# Designing a minibinder against a YprB ribonuclease H-like protein

The target is a YprB ribonuclease H-like domain-containing protein from Nitrosopumilales.

Target sequence: MPPYYFDIETTGLDTQNDQIITIQYQKIGLASGRVEGPLIILKSWKDPKGEKGIIEKIIPLIMSSNPFAFVPIGNNLNFEFNFLSNKINQYKDLEINPVYFHNRPHIDLKPIMVLLNGGRFKGYHQILNKANSGAMVPEWYRNNEFEKIIEYILDETLCFTSFYTKLNHLMFNEELKQITFKPNKRIDDFV

Starting binder: MSRGEKRAKYPLDFVLKLYRKFIKTNPDNPDERKRAASALSQLFHQFAFIFFFFLFFDDDDDDDR

Predicted structure:
């Protein structure tokens, strides 16, 4: 069962009126929680079919007949599942519901982050001490500043996968059963 | 005891420990408690497929003999 870091970048939050401009994934070791392969970035501006092309390329992975062949790991995967179901329906003339993706194996960090953070939703970048947010991606895309988008994705991926390696250790280490967690609301204190 | 059974147990154990710690150390806000319960429910759902995989398909360890 290979888990994969899985993420998208878009021109906005509206699944009907905005575009998916990148789809990225990277193999993660199930036991180790460490990256085990190259980061793959599908880019709409490099694909001859644009957004449709990158959607067609990801379908064999996210909709594979063996649902354990590609297990997405992400933060708030509901966002990815809503966008992907909408675009797949548009380009493949289907009527899938986002529930299709929710009923396949996946690891969403959002509810784990809620529990680690005392029942509050904090921004992903605040918890992982990231310097930049993805808010600039739509502007960079409009201005053809594609290198800035790629640099953002590389930084985002490193932050996520480094954090996931630590979280995987906490989830699968029997020592966790003996550790007393302090009443502390920062991720750094759990590692 | 198979390695698959150990692996399937640890994520559930981790989630329950986080929830108990939250109840013990951050008890004072009903909205935060409700969000934590909702988060726990979501985690049980998403980990159900992982638990199913390890309980029913993790016999690869026996092939190494």
């Amino acid at each position: 069962m290979p888990p994969y870091y899985f993420d998208i970048e878009t021109t906005g939050l509206d699944t009907q009126n905005d575009q998916i401009i990148t789809i990225q994934y990277q193999k993660i070791g199930l036991a180790s929680g460490r990256v085990e392969g190259p980061l793959i970035i599908l880019k709409s501006w490099k694909d001859p079919k644009g957004e449709k092309g990158i959607i067609e390329k990801i379908i064999p992975l996210i909709m594979s007949s063996n649902p354990f062949a590609f297990v997405p790991i992400g933060n708030n995967l509901n966002f990815e599942f809503n966008f992907l179901s909408n675009k797949i329906n548009q380009y493949k003339d289907l009527e899938i519901n986002p529930v299709y993706f929710h009923n396949r194996p996946h690891i969403d960090l959002k509810p784990i982050m809620v529990l680690l953070n005392g029942g509050r939703f904090k921004g992903y970048h605040q918890i992982l001490n990231k310097a930049n947010s993805g808010a600039m991606v739509p502007e960079w895309y409009r201005n053809n500043e594609f290198e800035k988008i790629i640099e953002y994705i590389l930084d985002e991926t490193l932050c996520f996968t480094s954090f996931y390696t630590k979280l995987n250790h906490l989830m699968f280490n029997e020592e966790l059963k003996q550790i007393t967690f302090k009443p502390n609301k920062r991720i750094d204190d759990f590692v | 005891m198979s390695r698959g059974e150990k692996r399937a147990k640890y994520p559930l154990d981790f989630v329950l420990k986080l929830y108990r710690k939250f109840i013990k150390t951050n008890p004072d806000n009903p909205d935060e408690r409700k969000r934590a319960a909702s988060a726990l429910s979501q985690l049980f759902h998403q980990f159900a497929f992982i638990f199913f995989f390890f309980l029913f398909f993790d016999d690869d360890d026996d092939d190494d003999r």

Every structure and binding effect described here is computed, not measured in an experiment.

1. K21F is predicted to improve affinity over the starting binder, and this mutant becomes the working design. The original cannot be placed reliably on the target, whereas F21, in the binder's first helix, settles against target L116. Trading a charged lysine for an aromatic ring probably provides a hydrophobic anchor.

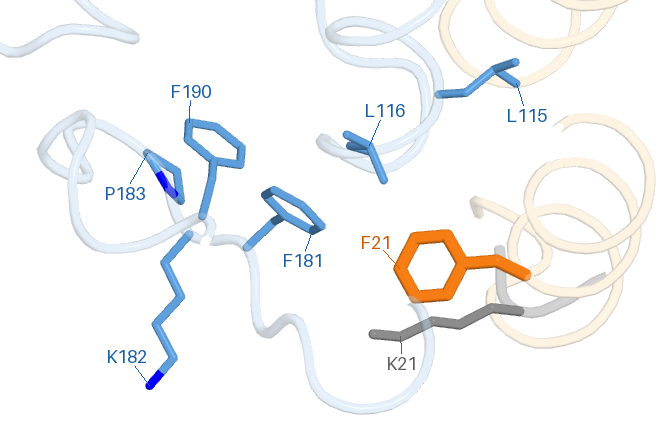
K21F near target L115, L116 and F181, with the old side chain in gray, the new one in orange and target residues in blue. Here and below, any dashes link polar atoms that lie close in one sampled model; a bond that most other predictions lack is treated as absent in the text.

2. A39S flags a large predicted loss of affinity and is dropped. A39, in the binder's second helix, nestles against target P111, V114 and L115; with serine, no dependable binding position emerges. A hydroxyl group is likely costly to bury among these nonpolar side chains.

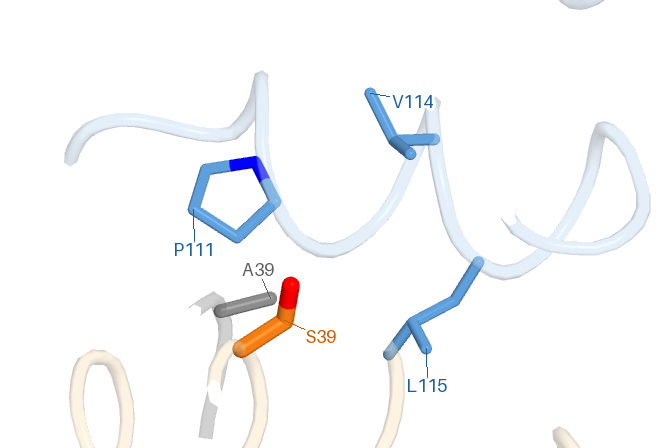
A39S beside target P111, V114 and L115.

3. The binder bearing A36S underperforms the working design in the prediction, so alanine stays. This second-helix residue only grazes target V114, L115 and G119, yet serine leaves the binder's placement uncertain. Even the edge of this patch may disfavor a small polar group.

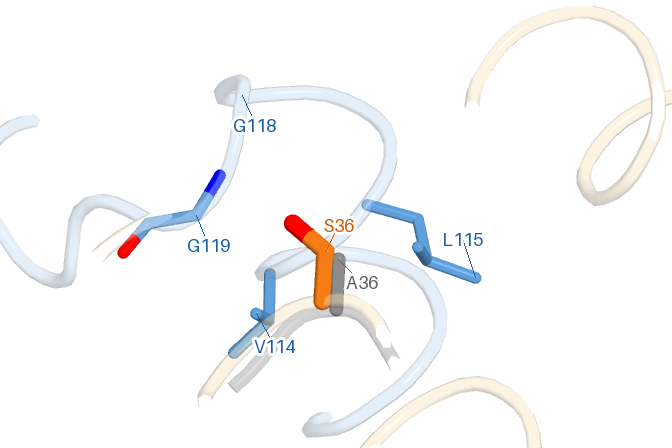
A36S with target V114, L115, G118 and G119.

4. Following F14M+F52M, binding is expected to be far weaker, and neither mutation is kept. Binder F14 had rested against target I112, L167, L170 and M171, and binder F52 against target F68. The mutant has no well-defined docking position. Flexible methionines may be poor substitutes for broad, rigid rings, though the two effects cannot be separated.

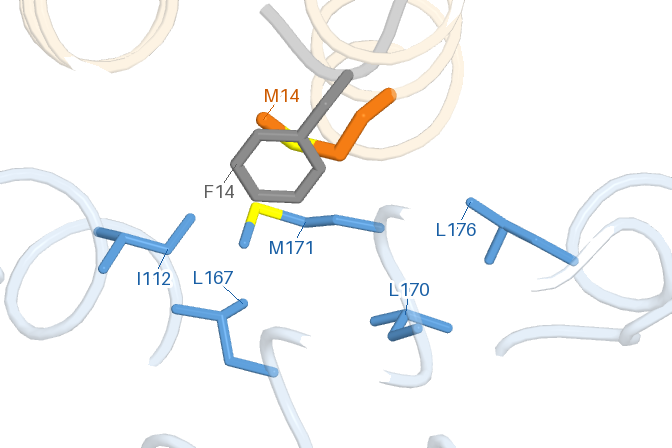
F14M among target I112, L167, L170 and M171.

5. L43I+F49I registers a predicted improvement, and both second-helix mutations carry forward. I43 keeps leucine's contacts with target P111 and I112 and adds L115, while I49 holds target N103 and P105 but releases R104. The binder shifts, bringing its F21 onto target L115 and its I50 onto target P105, and giving up contacts around target L170 to F172. The branched side chains may seat the helix better, but neither earns the credit alone.

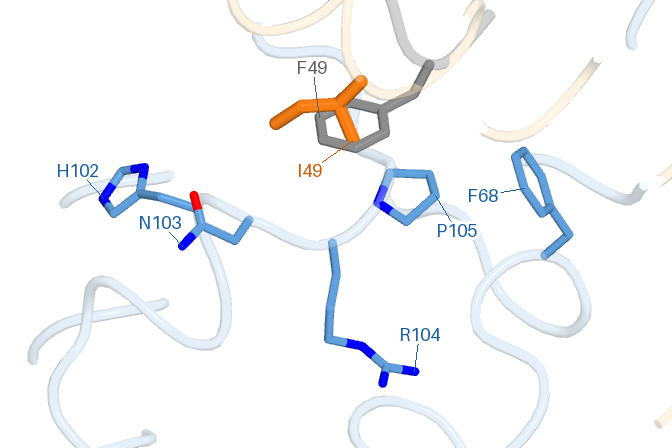
F49I near target N103, R104 and P105.

6. P11L signals a computed affinity gain and joins the working design. Proline had no consistent partner, while leucine reaches target M1 and L30. Binder R7, Y10 and F14 also pick up target L30, A31 and F172, respectively. Leucine offers more hydrophobic surface and may also make the first helix more regular.

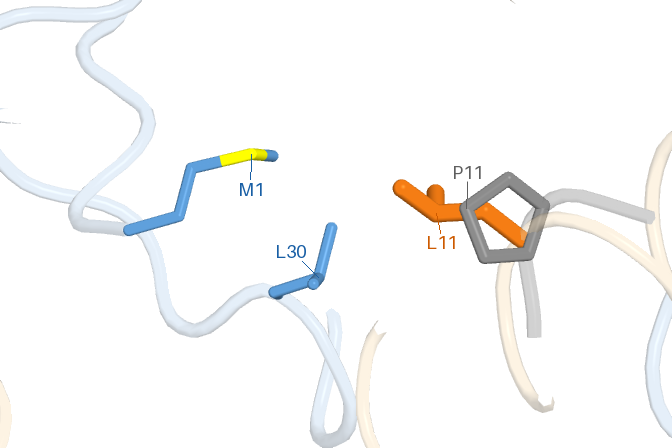
P11L beside target M1 and L30.

7. The R7L mutant is predicted to perform much like the working design, which keeps its arginine. Either side chain lies against target L30, suggesting that arginine's hydrocarbon stem already does the job at this first-helix position. A salt bridge from binder K24 to target E175 disappears with little net effect.

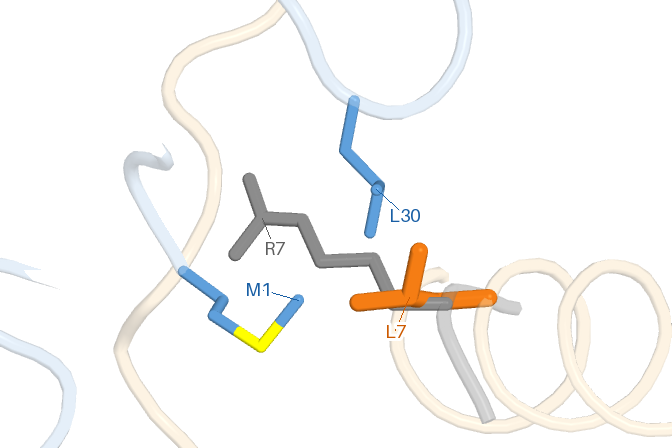
R7L with target M1 and L30.

8. After A39K+F54Q+F57A, modelled binding is much worse, and the set is discarded. Binder A39 had fitted against target P111, V114 and L115, while farther along the helix F54 met target F68 and F57 met target P67 and F68. The mutant cannot be docked with confidence. Introducing a long, charged side chain and removing two aromatic rings could each contribute.

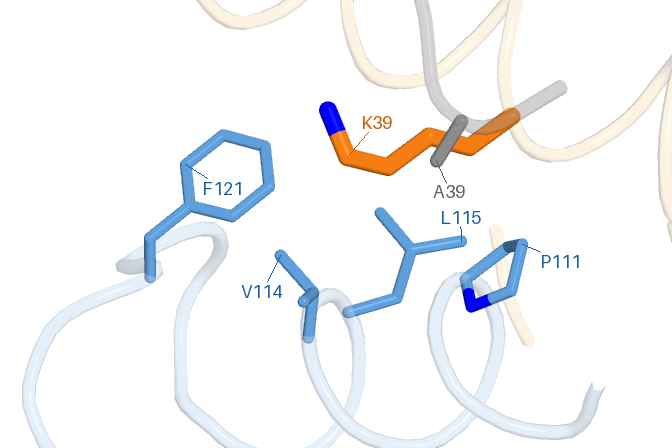
A39K among target P111, V114, L115 and F121.

9. A39F brings a steep decline in predicted affinity and is rejected. Alanine's fit against target P111, V114 and L115 gives way to an unresolved binding position. Since phenylalanine is also nonpolar, size is the likely problem: the helix appears to sit too close to accommodate a ring.

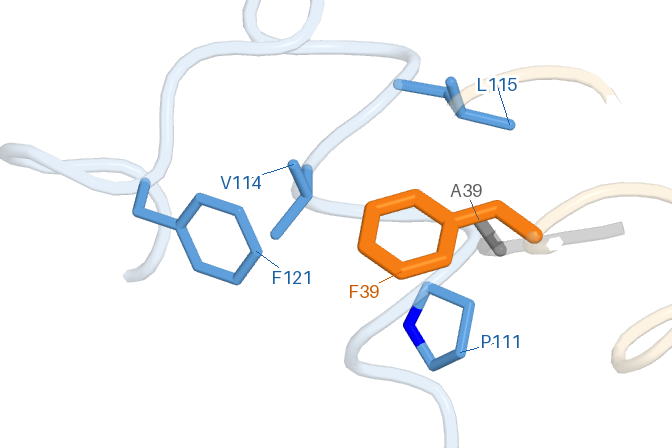
A39F near target P111, V114, L115 and F121.

10. A36Y+I49T+I50V is flagged for a large expected affinity loss, leaving the working design unchanged. On the second helix, Y36 leans on target L115 and G118, which alanine only brushed. However, T49 loses target N103 and R104, retaining just P105, and V50 trades target P105 and I107 for M1. Thinner packing around target P105 may be responsible, although the bulky tyrosine cannot be cleared.

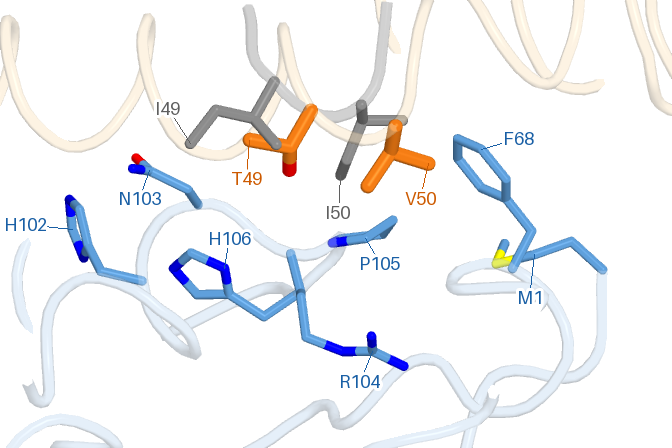
I49T+I50V with target M1, N103, R104 and P105.

11. The binder carrying I43A falls far short of the working design in predicted binding, so isoleucine remains. I43 spans target P111, I112 and L115, and trimming it to a methyl group leaves no convincing bound arrangement. This position seems to need the bulk that position 39, one helical turn away, cannot accept.

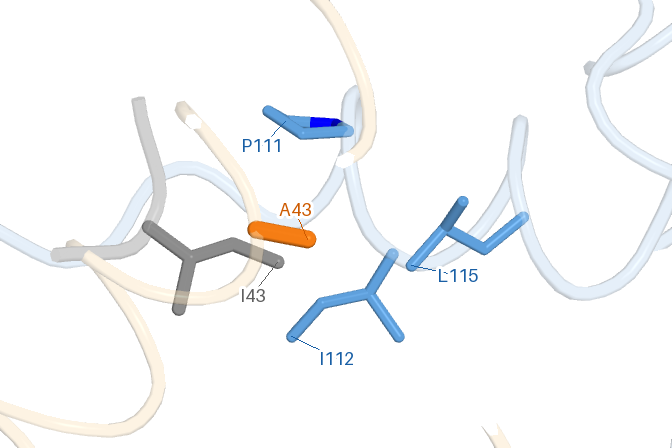
I43A beside target P111, I112 and L115.

12. With A39K+F53R, the target is expected to be bound far less well, and both mutations are dropped. Positive charges replace the alanine facing target P111, V114 and L115 and the ring facing target P67, F68 and P105. The binder's position becomes uncertain, plausibly because both patches are nonpolar. Neither mutation is tested alone, so the cost of F53R itself is unknown.

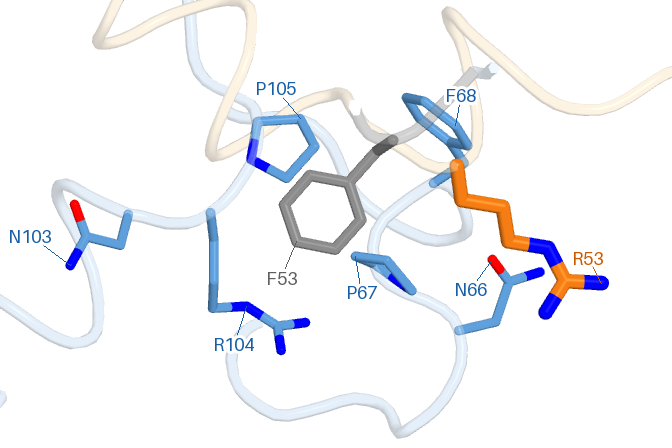
F53R laid onto the earlier design's pose, near target P67, F68 and P105.

13. E32K improves on the working design's computed affinity and is adopted. Near the start of the second helix, glutamate touched target G119 and R120; lysine stays against R120, putting like charges close together. That local chemistry does not explain the gain. The binder also shifts: its Y10 moves from target A31 to E174, its L11 from target L30 to F172, and its F14 from target F172 to L170. The benefit may lie in this rearrangement.

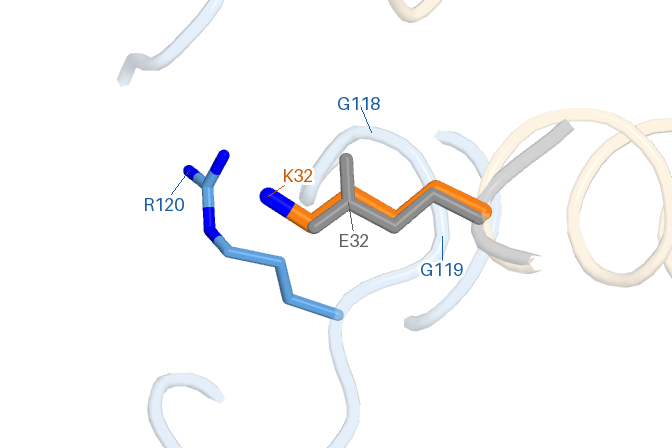
E32K near target G118, G119 and R120, with the old binder laid onto the new pose.

14. A39S, tried on the updated working design, again points to a predicted affinity loss and is not kept. The drop is less severe this time, and the binder stays docked. Serine touches target P111 and L115 where alanine touched P111 and V114, while binder R35 loses its hydrogen bond to the backbone of target G119. A small, nonpolar side chain still seems the best fit.

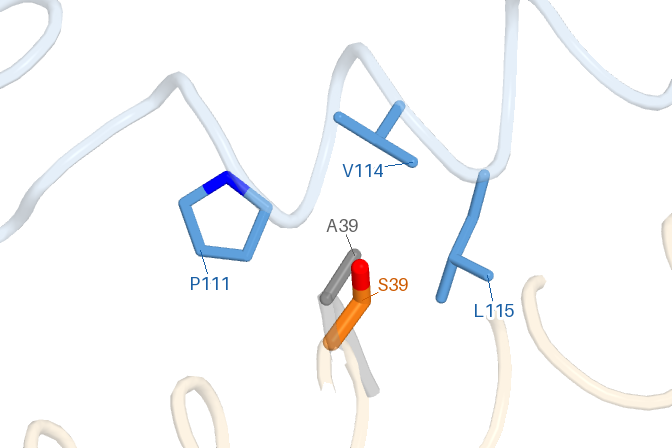
A39S with target P111, V114 and L115.

15. The F21L+I49H mutant trails the working design in modelled binding and is set aside. Binder F21 reaches target L115, L116, F181, K182 and P183, but leucine retains only F181. H49 preserves the contacts with target F68, N103 and P105 and adds a hydrogen bond to the N103 backbone. Lost aromatic packing may outweigh that bond, though histidine could carry its own cost.

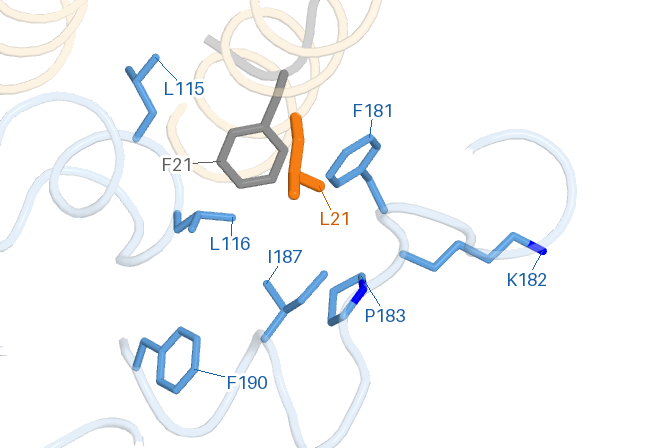
F21L among target L115, L116, F181, K182 and P183.

16. Following F53Y, the target is predicted to be bound about as well as before, and phenylalanine stays. Both rings, late in the second helix, sit against target M1 and F68, and tyrosine adds a hydrogen bond to the M1 backbone. That bond may merely repay the cost of taking the hydroxyl out of water.

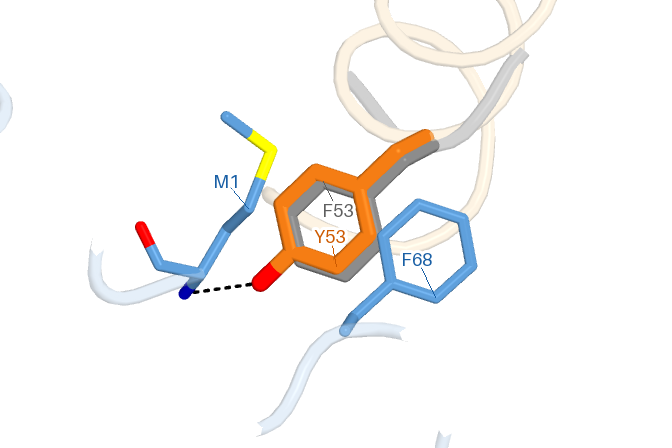
F53Y beside target M1 and F68.

17. Y10K+D13N+A36M marks an improvement in predicted affinity, and all three mutations are kept. On the first helix, K10 gives up tyrosine's contact with target E174 but stays on F172 and hydrogen bonds to its backbone. Position 13 has no lasting target contact before or after. M36 rests on target L115 and G118, where alanine only skimmed L115 and G119. Fuller nonpolar packing and the new bond are plausible contributors, but no mutation is isolated.

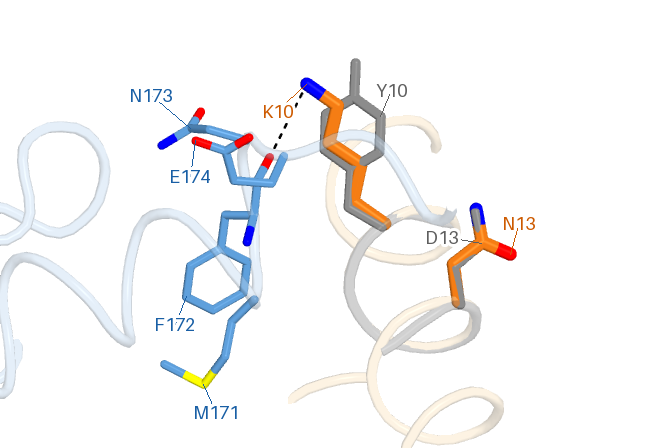
Y10K+D13N near target M171, F172, N173 and E174.

That last mutant is the best design overall. It carries Y10K+P11L+D13N+K21F+E32K+A36M+L43I+F49I, has a confidently modelled interface, and is predicted to bind far better than the starting binder.

Final binder: MSRGEKRAKKLLNFVLKLYRFFIKTNPDNPDKRKRMASALSQIFHQFAIIFFFFLFFDDDDDDDR

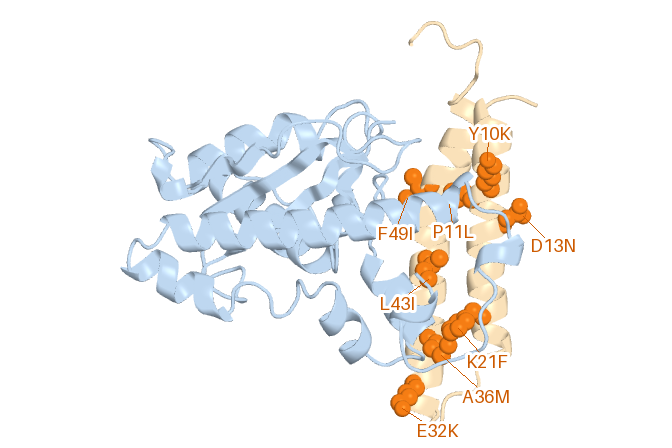
The whole final complex, with the target in pale blue, the binder in pale orange and side chains that differ from the start as orange spheres.

The predictions favor a binder whose two helices cover the target's nonpolar surface around P111, I112, V114, L115 and L116. The clearest preferences are phenylalanine at binder position 21, a small alanine at 39 and a larger aliphatic residue such as isoleucine at 43. Leucine at 11 also helps. With less direct evidence, the models favor binder F14 against target L167 and M171, methionine at 36, and hydrophobic residues at 49, 50, 53 and 54 over target M1, F68, P105 and I107.

Polar binder residues complete the modelled interface: K10, R35, H45 and Q46 hydrogen bond to the target backbone at F172, G119, H102 and D108, respectively. Lysine is preferred to glutamate at 32, despite nearby target R120. The predictions argue against serine at 36 or 39, bulk or charge at 39, shrinking 43, and assuming that an extra hydrogen bond will strengthen binding.